Side-chain swaps in a minibinder against a Deinococcus acetyltransferase-like protein

Target, the acetyltransferase-like protein: MTGDLQVRNDAAQSRYELTQGGEVLGYAEYEAQGDTLDFTHTQVSEEHQGEGLGERLVRGALDDVRAQGQKVIASCPFVGSFIRKHAEYGDLLA

Starting binder: RIREIIRRYAEELRRYYRERGNDDDEDFLEYLEEQAGEYLERRDYRRLLRFVRDFFRELRDNFGGDDREIEEFKRELERRVRREIRR

Folding the sequences together gives this model.
């Protein structure tokens, strides 16, 4: 049974998490630099790779960054590739 | 020419994943060519090699594949790029 997917910021661990029913399916790690988040590593659990969950995770993370009025550095190639493909997030780049 | 080397290895990676029934990585592999090309235009070889390292880490962690085979693709590309930088 698939529950709703949620993306949340775990600031204590400095990462956005994609969860389903409380289980973490993937995360996007960042380093905070003032109002800028430098995304450094993205990982989706092996069981769920190939299901588009990484894009879902990054989209949710960047939507939250915009809502918080923050900016992004895309050191992680996965986030960089996502922003290239989805130009509507390009205004978030620091 | 390093740009042609990167293009060739991206195509080999596309074949690798296609044989495994996985087409989800196509846009990500295209990003290898584009972003590496930007570093090459600026002659920023340190960032190019760091990008290659990080690219393959993200490839393994988000698109699957056999860890040892992906590491071999990475090491071969890094070796060819370093050889061409020294020319």
């Amino acid at each position: 049974m698939t529950g709703d997917l949620q993306v949340r910021n775990d600031a204590a661990q400095s990462r956005y998490e994609l969860t389903q029913g409380g289980e973490v399916l993937g995360y996007a790690e960042y380093e905070a630099q003032g109002d800028t988040l430098d995304f450094t590593h993205t990982q989706v659990s092996e069981e769920h790779q190939g299901e588009g969950l990484g894009e879902r995770l990054v989209r949710g993370a960047l939507d939250d960054v915009r809502a918080q009025g923050q900016k992004v550095i895309a050191s992680c190639p996965f986030v960089g590739s996502f922003i290239r493909k989805h130009a509507e997030y390009g205004d978030l780049l620091a | 020419r390093i740009r042609e080397i990167i293009r060739r290895y991206a195509e080999e990676l596309r074949r690798y994943y296609r044989e495994r029934g996985n087409d989800d990585d196509e846009d990500f592999l295209e990003y290898l060519e584009e972003q590496a090309g930007e570093y090459l235009e600026r002659r920023d070889y340190r960032r190019l090699l760091r990008f290659v390292r990080d690219f393959f880490r993200e490839l393994r962690d988000n698109f699957g594949g056999d860890d040892r085979e992906i590491e071999e693709f990475k090491r071969e590309l890094e070796r060819r790029v370093r050889r061409e930088i020294r020319r």

All structures and binding effects here are model predictions, and experiments might show something different.

1. Binder loop residue N22 makes no steady contact with the target. How does N22S compare with the starting binder, the first reference? Result: The calculation favors it, and it becomes the reference. S22 makes no steady contact either. Elsewhere, target R84 trades some binder contacts for a hydrogen bond from Q35 and a salt bridge from E38, so any benefit is probably indirect.

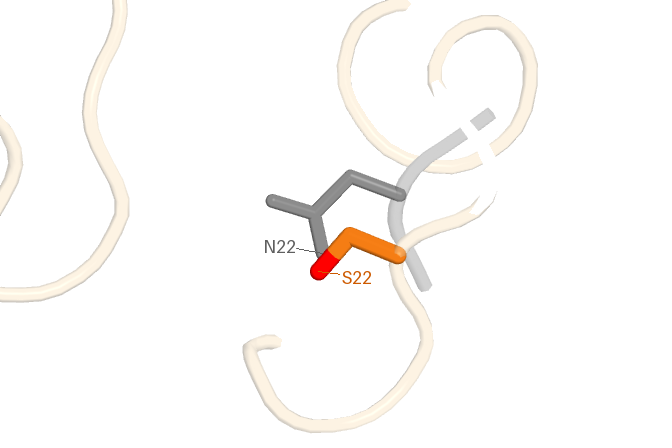
The N22S swap, old side chain gray and new orange, with no target residue (blue in close-ups) near enough to draw. Each close-up shows one of several predicted models, with close polar atoms joined by dashes; some don't hold up in repeat predictions, and the text doesn't count them.

2. Y31, in binder helix 2, lies against target P77, G80, S81 and R84. What does Y31A do? Result: It is expected to hurt greatly. The mutant cannot be placed on the target with confidence. A methyl group probably cannot cover the stretch of target helix that the aromatic ring spans.

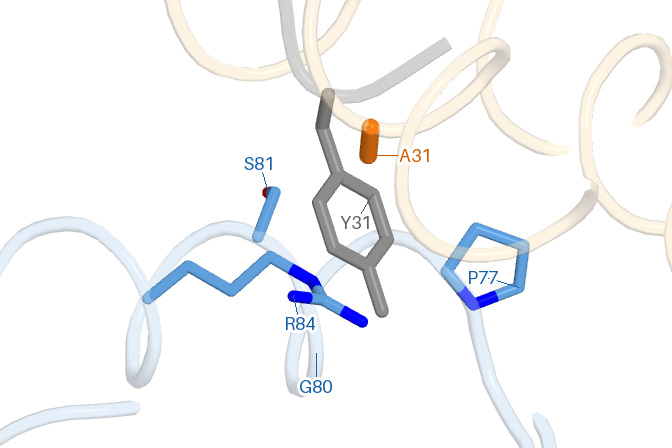
Y31A, with target P77, G80, S81 and R84.

3. F51, in binder helix 3, rests on target P77. How does F51L fare? Result: It is strongly disfavored by the calculation. Leucine still touches P77, but binder E58 loses a hydrogen bond to the backbone of target F78. Aromatic faces stack well on proline rings, and a branched side chain may seat this region less well.

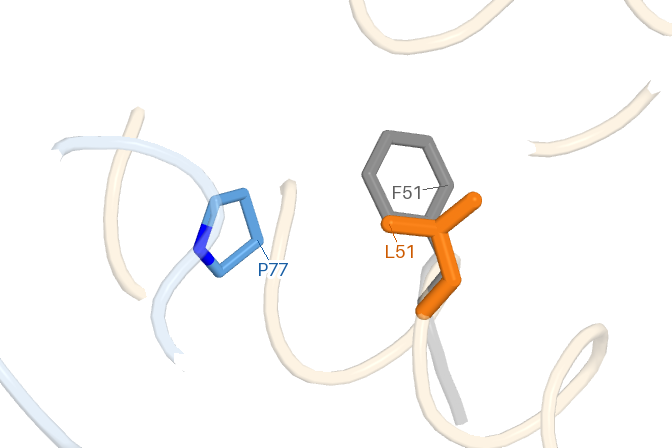
F51L beside target P77.

4. Binder E58 touches target H41 and C76 and hydrogen-bonds to the backbone of T42 and F78. Binder N62 bonds to the backbone of target T42 and V44 and touches T42 and F78, while binder E72 has no steady contact. What follows from E58D/N62V/E72R? Result: The calculation strongly favors this mutant, the new reference. D58 keeps the F78 backbone bond and now also lies against that residue. V62 gives up the hydrogen bonds but still touches T42 and F78, and R72 stays off the interface. A shorter acid and a small nonpolar group may fit better around F78, though no swap is tested alone.

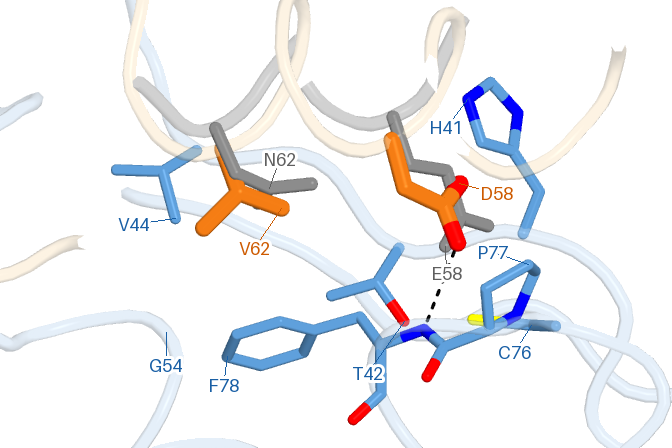
N62V and E58D, with target H41, T42, V44, C76, P77 and F78.

5. Binder F28 nestles against target P77, F78 and S81, and binder E34 forms a salt bridge with target R84. What is the effect of F28K/E34H? Result: The pair is expected to hurt badly. K28 gains a salt bridge to target E55 but loses P77, while H34 touches and hydrogen-bonds to R84. The likelier cost is replacing a ring with a charge on a largely nonpolar patch.

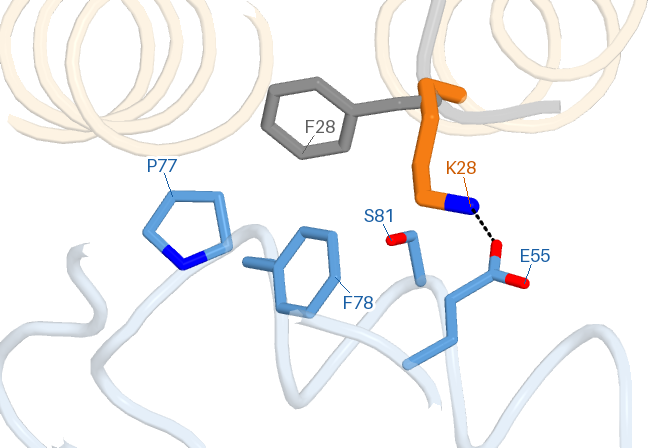
F28K among target E55, P77, F78 and S81.

6. Binder D54 touches target P77, and binder V62 touches target T42 and F78. How does D54A/V62N compare with the reference? Result: It is disfavored by the calculation. A54 still meets P77, and N62 recovers its hydrogen bonds to the backbone of target T42 and V44. Those bonds may not repay the cost of stripping water from an amide, although the swap at 54 could also contribute.

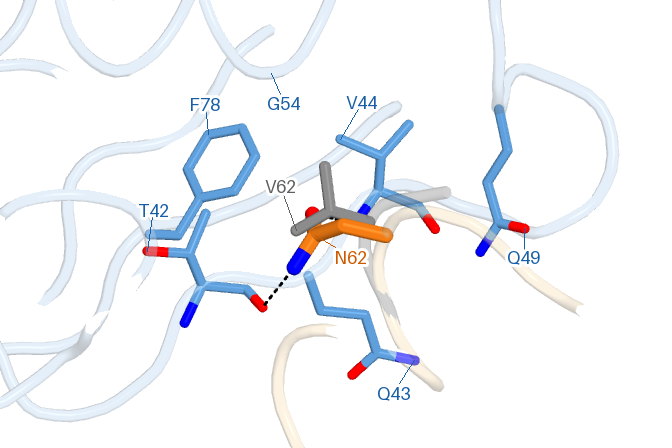
V62N, with target T42, Q43, V44, Q49, G54 and F78.

7. Binder D58 touches target F78 and bonds to its backbone, while binder loop residue G64 grazes target Q49. What happens with D58Q/G64A? Result: The calculation strongly disfavors it. Q58 reaches more widely, hydrogen-bonding to target H41 and the T42 backbone, but lacks the F78 backbone bond. A64 settles against Q49. The lost bond may matter more than the added contacts, or the loop may need glycine's flexibility.

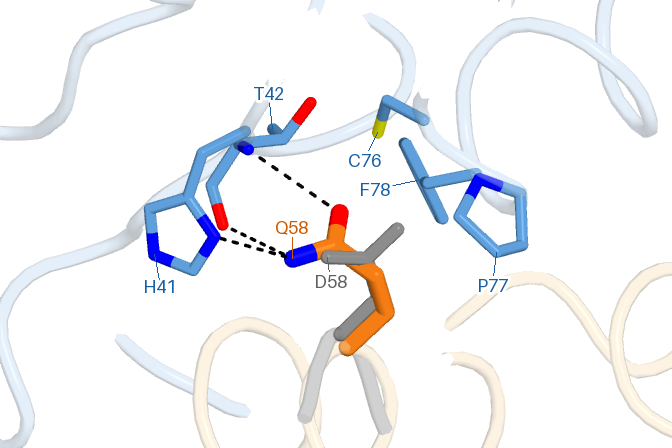
D58Q, with target H41, T42, C76, P77 and F78.

8. Neither R1, at the binder's N terminus, nor V52, in its helix 3, steadily touches the target. What does R1D/V52I do? Result: It is expected to help, and the mutant becomes the reference. Neither new residue engages the target, so the contacts do not explain the gain. An effect on the binder's own fold is possible, since an acid often stabilizes the start of a helix.

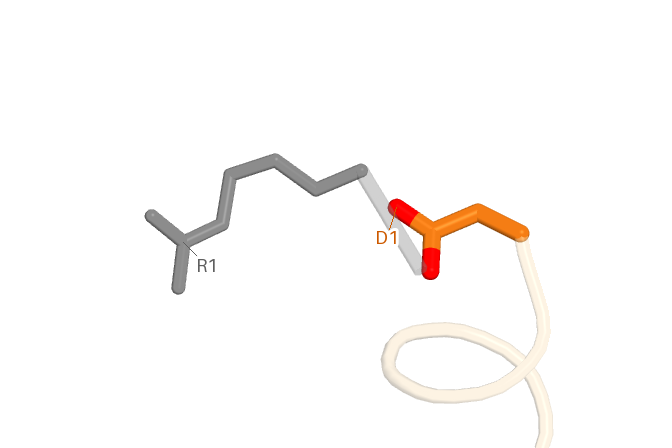
R1D, with the old binder laid onto the new pose and no target residue near enough to draw.

9. Binder S22 has no steady target contact, whereas binder Y31 spans target P77, G80, S81 and R84. How does S22F/Y31M fare? Result: This mutant is heavily disfavored. F22 stays off the target, and M31 keeps the tyrosine's partners except R84. Taken with Y31A, this suggests that the site needs a broad, rigid ring, though F22 may also disturb its loop.

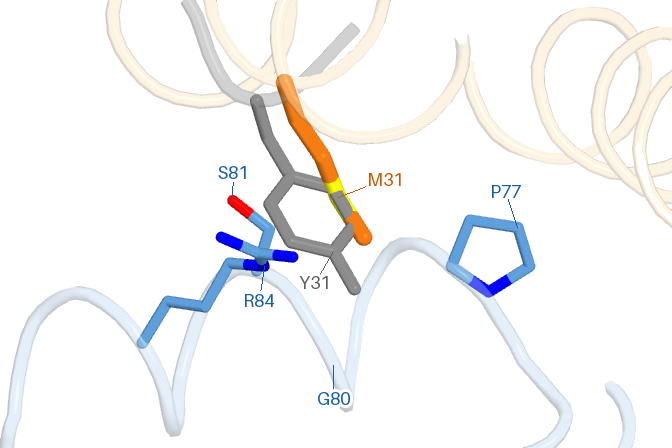
Y31M against target P77, G80, S81 and R84.

10. Binder D24 touches target G50 and G52 and hydrogen-bonds to the G52 backbone. Binder R57 bonds to the backbone of target T40 and leans on H41. What comes of D24A/R57Y? Result: The swaps are expected to hurt. A24 lets go of the target loop, and Y57 only brushes H41. Both positions lose a bond to the target backbone, and either loss could be responsible.

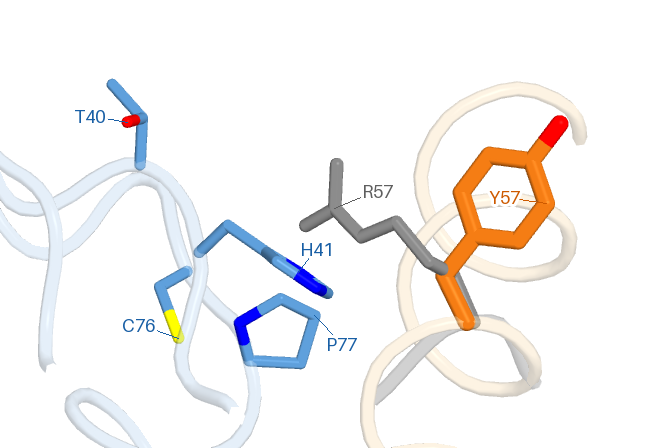
R57Y, with target T40, H41, C76 and P77.

11. Binder F28, D58 and F63 all touch target F78, with F28 also reaching P77 and S81. What does F28V/D58V/F63S do? Result: The calculation disfavors it sharply. No reliable bound arrangement emerges, so new contacts cannot be read. Removing two rings and a hydrogen-bond acceptor together probably dismantles the pocket around F78.

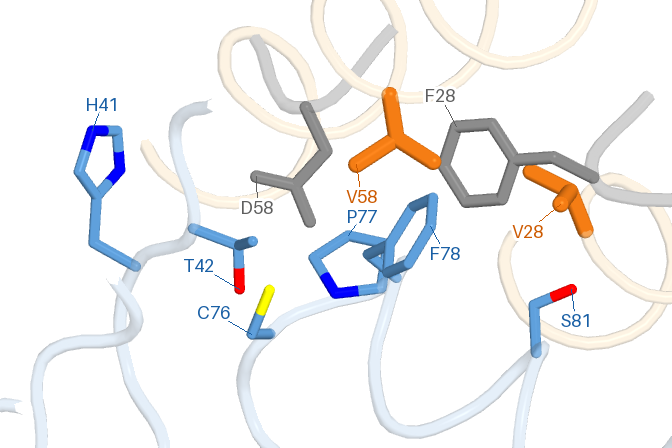
D58V and F28V, with target H41, T42, C76, P77, F78 and S81.

12. Binder D24 holds the target loop at G50 and G52, and binder F55 only skims target P77. How does D24P/F55I compare? Result: It is expected to hurt a great deal. I55 makes firmer contact with P77, but P24 has no lasting hold on the target. Proline may reshape the binder loop as well as remove its hydrogen bond, and the smaller residue at 55 may alter the binder's internal packing.

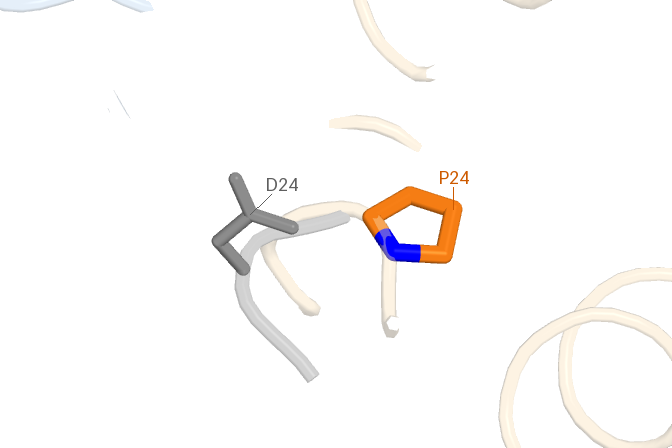
D24P, with the old binder laid onto the new pose and no target residue within drawing range.

13. Binder F51 sits on target P77, and binder R57 engages target T40 and H41. What is the effect of F51S/R57W? Result: The pair is strongly disfavored by the calculation. S51 loses P77, while W57 touches and hydrogen-bonds to H41 but drops the T40 backbone bond. Because F51L alone is so costly, losing that ring is a plausible cause here too.

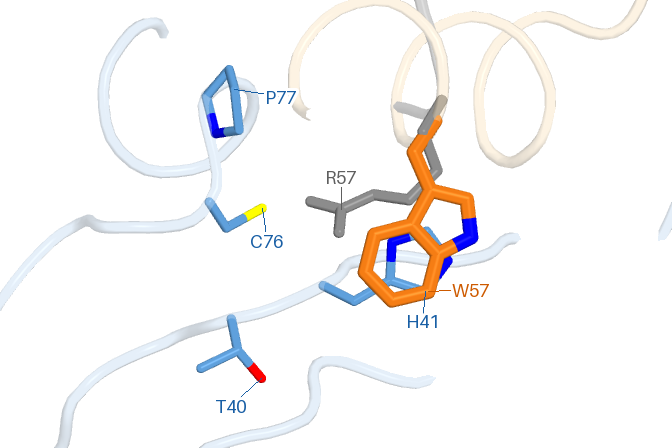
R57W near target T40, H41, C76 and P77.

14. Binder Y31 covers the target helix from P77 to R84, and binder D58 bonds to target F78. Binder D61 touches target Q43 and hydrogen-bonds to H41, with backbone-mediated bonds to V44 and Q49. What follows from Y31E/D58R/D61L? Result: These swaps are expected to hurt severely. The prediction gives no trustworthy placement of the binder. Losing the ring, reversing the charge at 58 and removing a polar partner for H41 could each contribute.

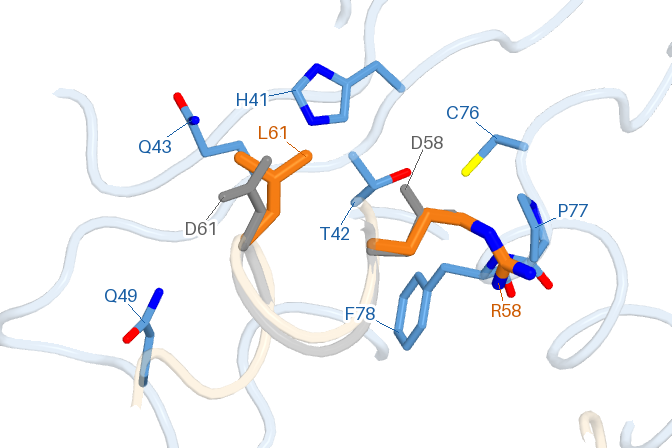
D61L and D58R, with the mutant laid onto the reference pose beside target H41, T42, Q43, Q49 and F78.

15. Binder E34 and E38 both form salt bridges with target R84, and binder D54 touches target P77. What happens with E34H/E38Y/D54S? Result: The calculation is essentially indifferent, and the reference stays. H34 touches and hydrogen-bonds to R84, Y38 has no steady contact, and S54 still meets P77. The salt bridges appear replaceable, perhaps because exposed charges are already well served by water. This also points to F28K as the main cost in mutant 5.

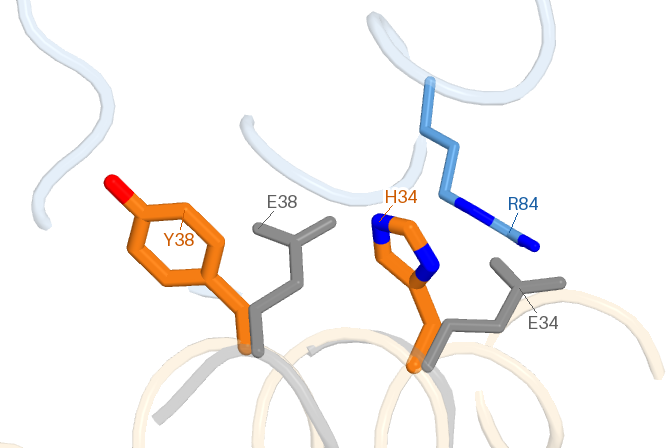
E34H and E38Y, with target R84.

16. Binder Y31 lies across target P77, G80, S81 and R84, binder R57 engages target T40 and H41, and binder V62 touches target T42 and F78. How does Y31R/R57G/V62I fare? Result: It is strongly disfavored. R31 leaves P77 and G80 to lie against target S81, R84 and K85, and G57 loses contact. I62 keeps valine's partners and adds a backbone bond to target G50. Likely costs are the lost ring, a positive charge beside basic target residues, and a helix-weakening glycine.

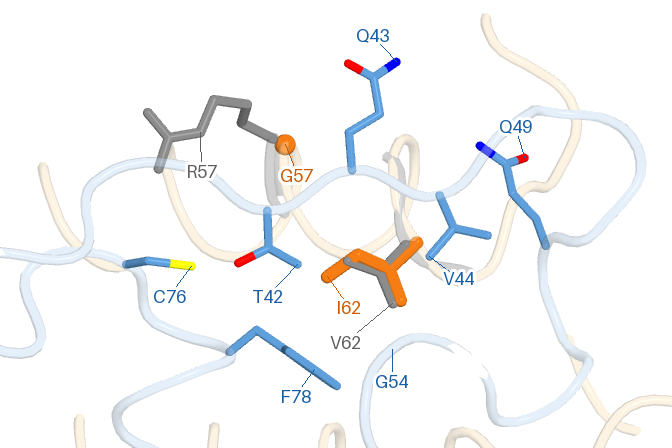
V62I and R57G, with target T42, Q43, V44, Q49, C76 and F78.

The best design overall is mutant 8, which carries R1D/N22S/V52I/E58D/N62V/E72R. The calculation strongly favors it over the start and models its interface with confidence.

Final binder: DIREIIRRYAEELRRYYRERGSDDDEDFLEYLEEQAGEYLERRDYRRLLRFIRDFFRDLRDVFGGDDREIERFKRELERRVRREIRR

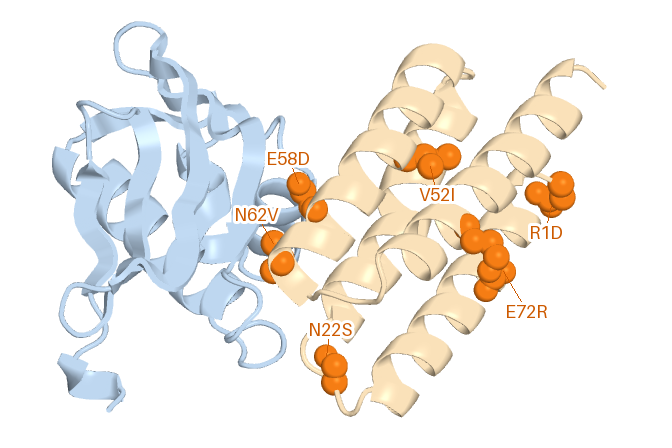
The final complex, target pale blue and binder pale orange, with side chains that differ from the start as orange spheres.

What does this target want from a binder? The predictions favor aromatic cover for target P77, F78 and the adjoining helix, supplied by binder F28, Y31, F51 and F63. Single swaps support the rings at 31 and 51, while the evidence for 28 and especially 63 comes from combined swaps. Beside target F78, the favored pairing is a short acid at binder 58 and a small nonpolar residue at 62.

Around that center, the predictions favor keeping binder D24, R57 and D61, polar residues that hydrogen-bond to the target backbone or to target H41. Binder positions 34, 38 and 54 look more tolerant. They disfavor mutants that shrink the central rings, replace them with charges, lengthen residue 58 or give up the backbone bonds at 24 and 57, even when new contacts appear elsewhere.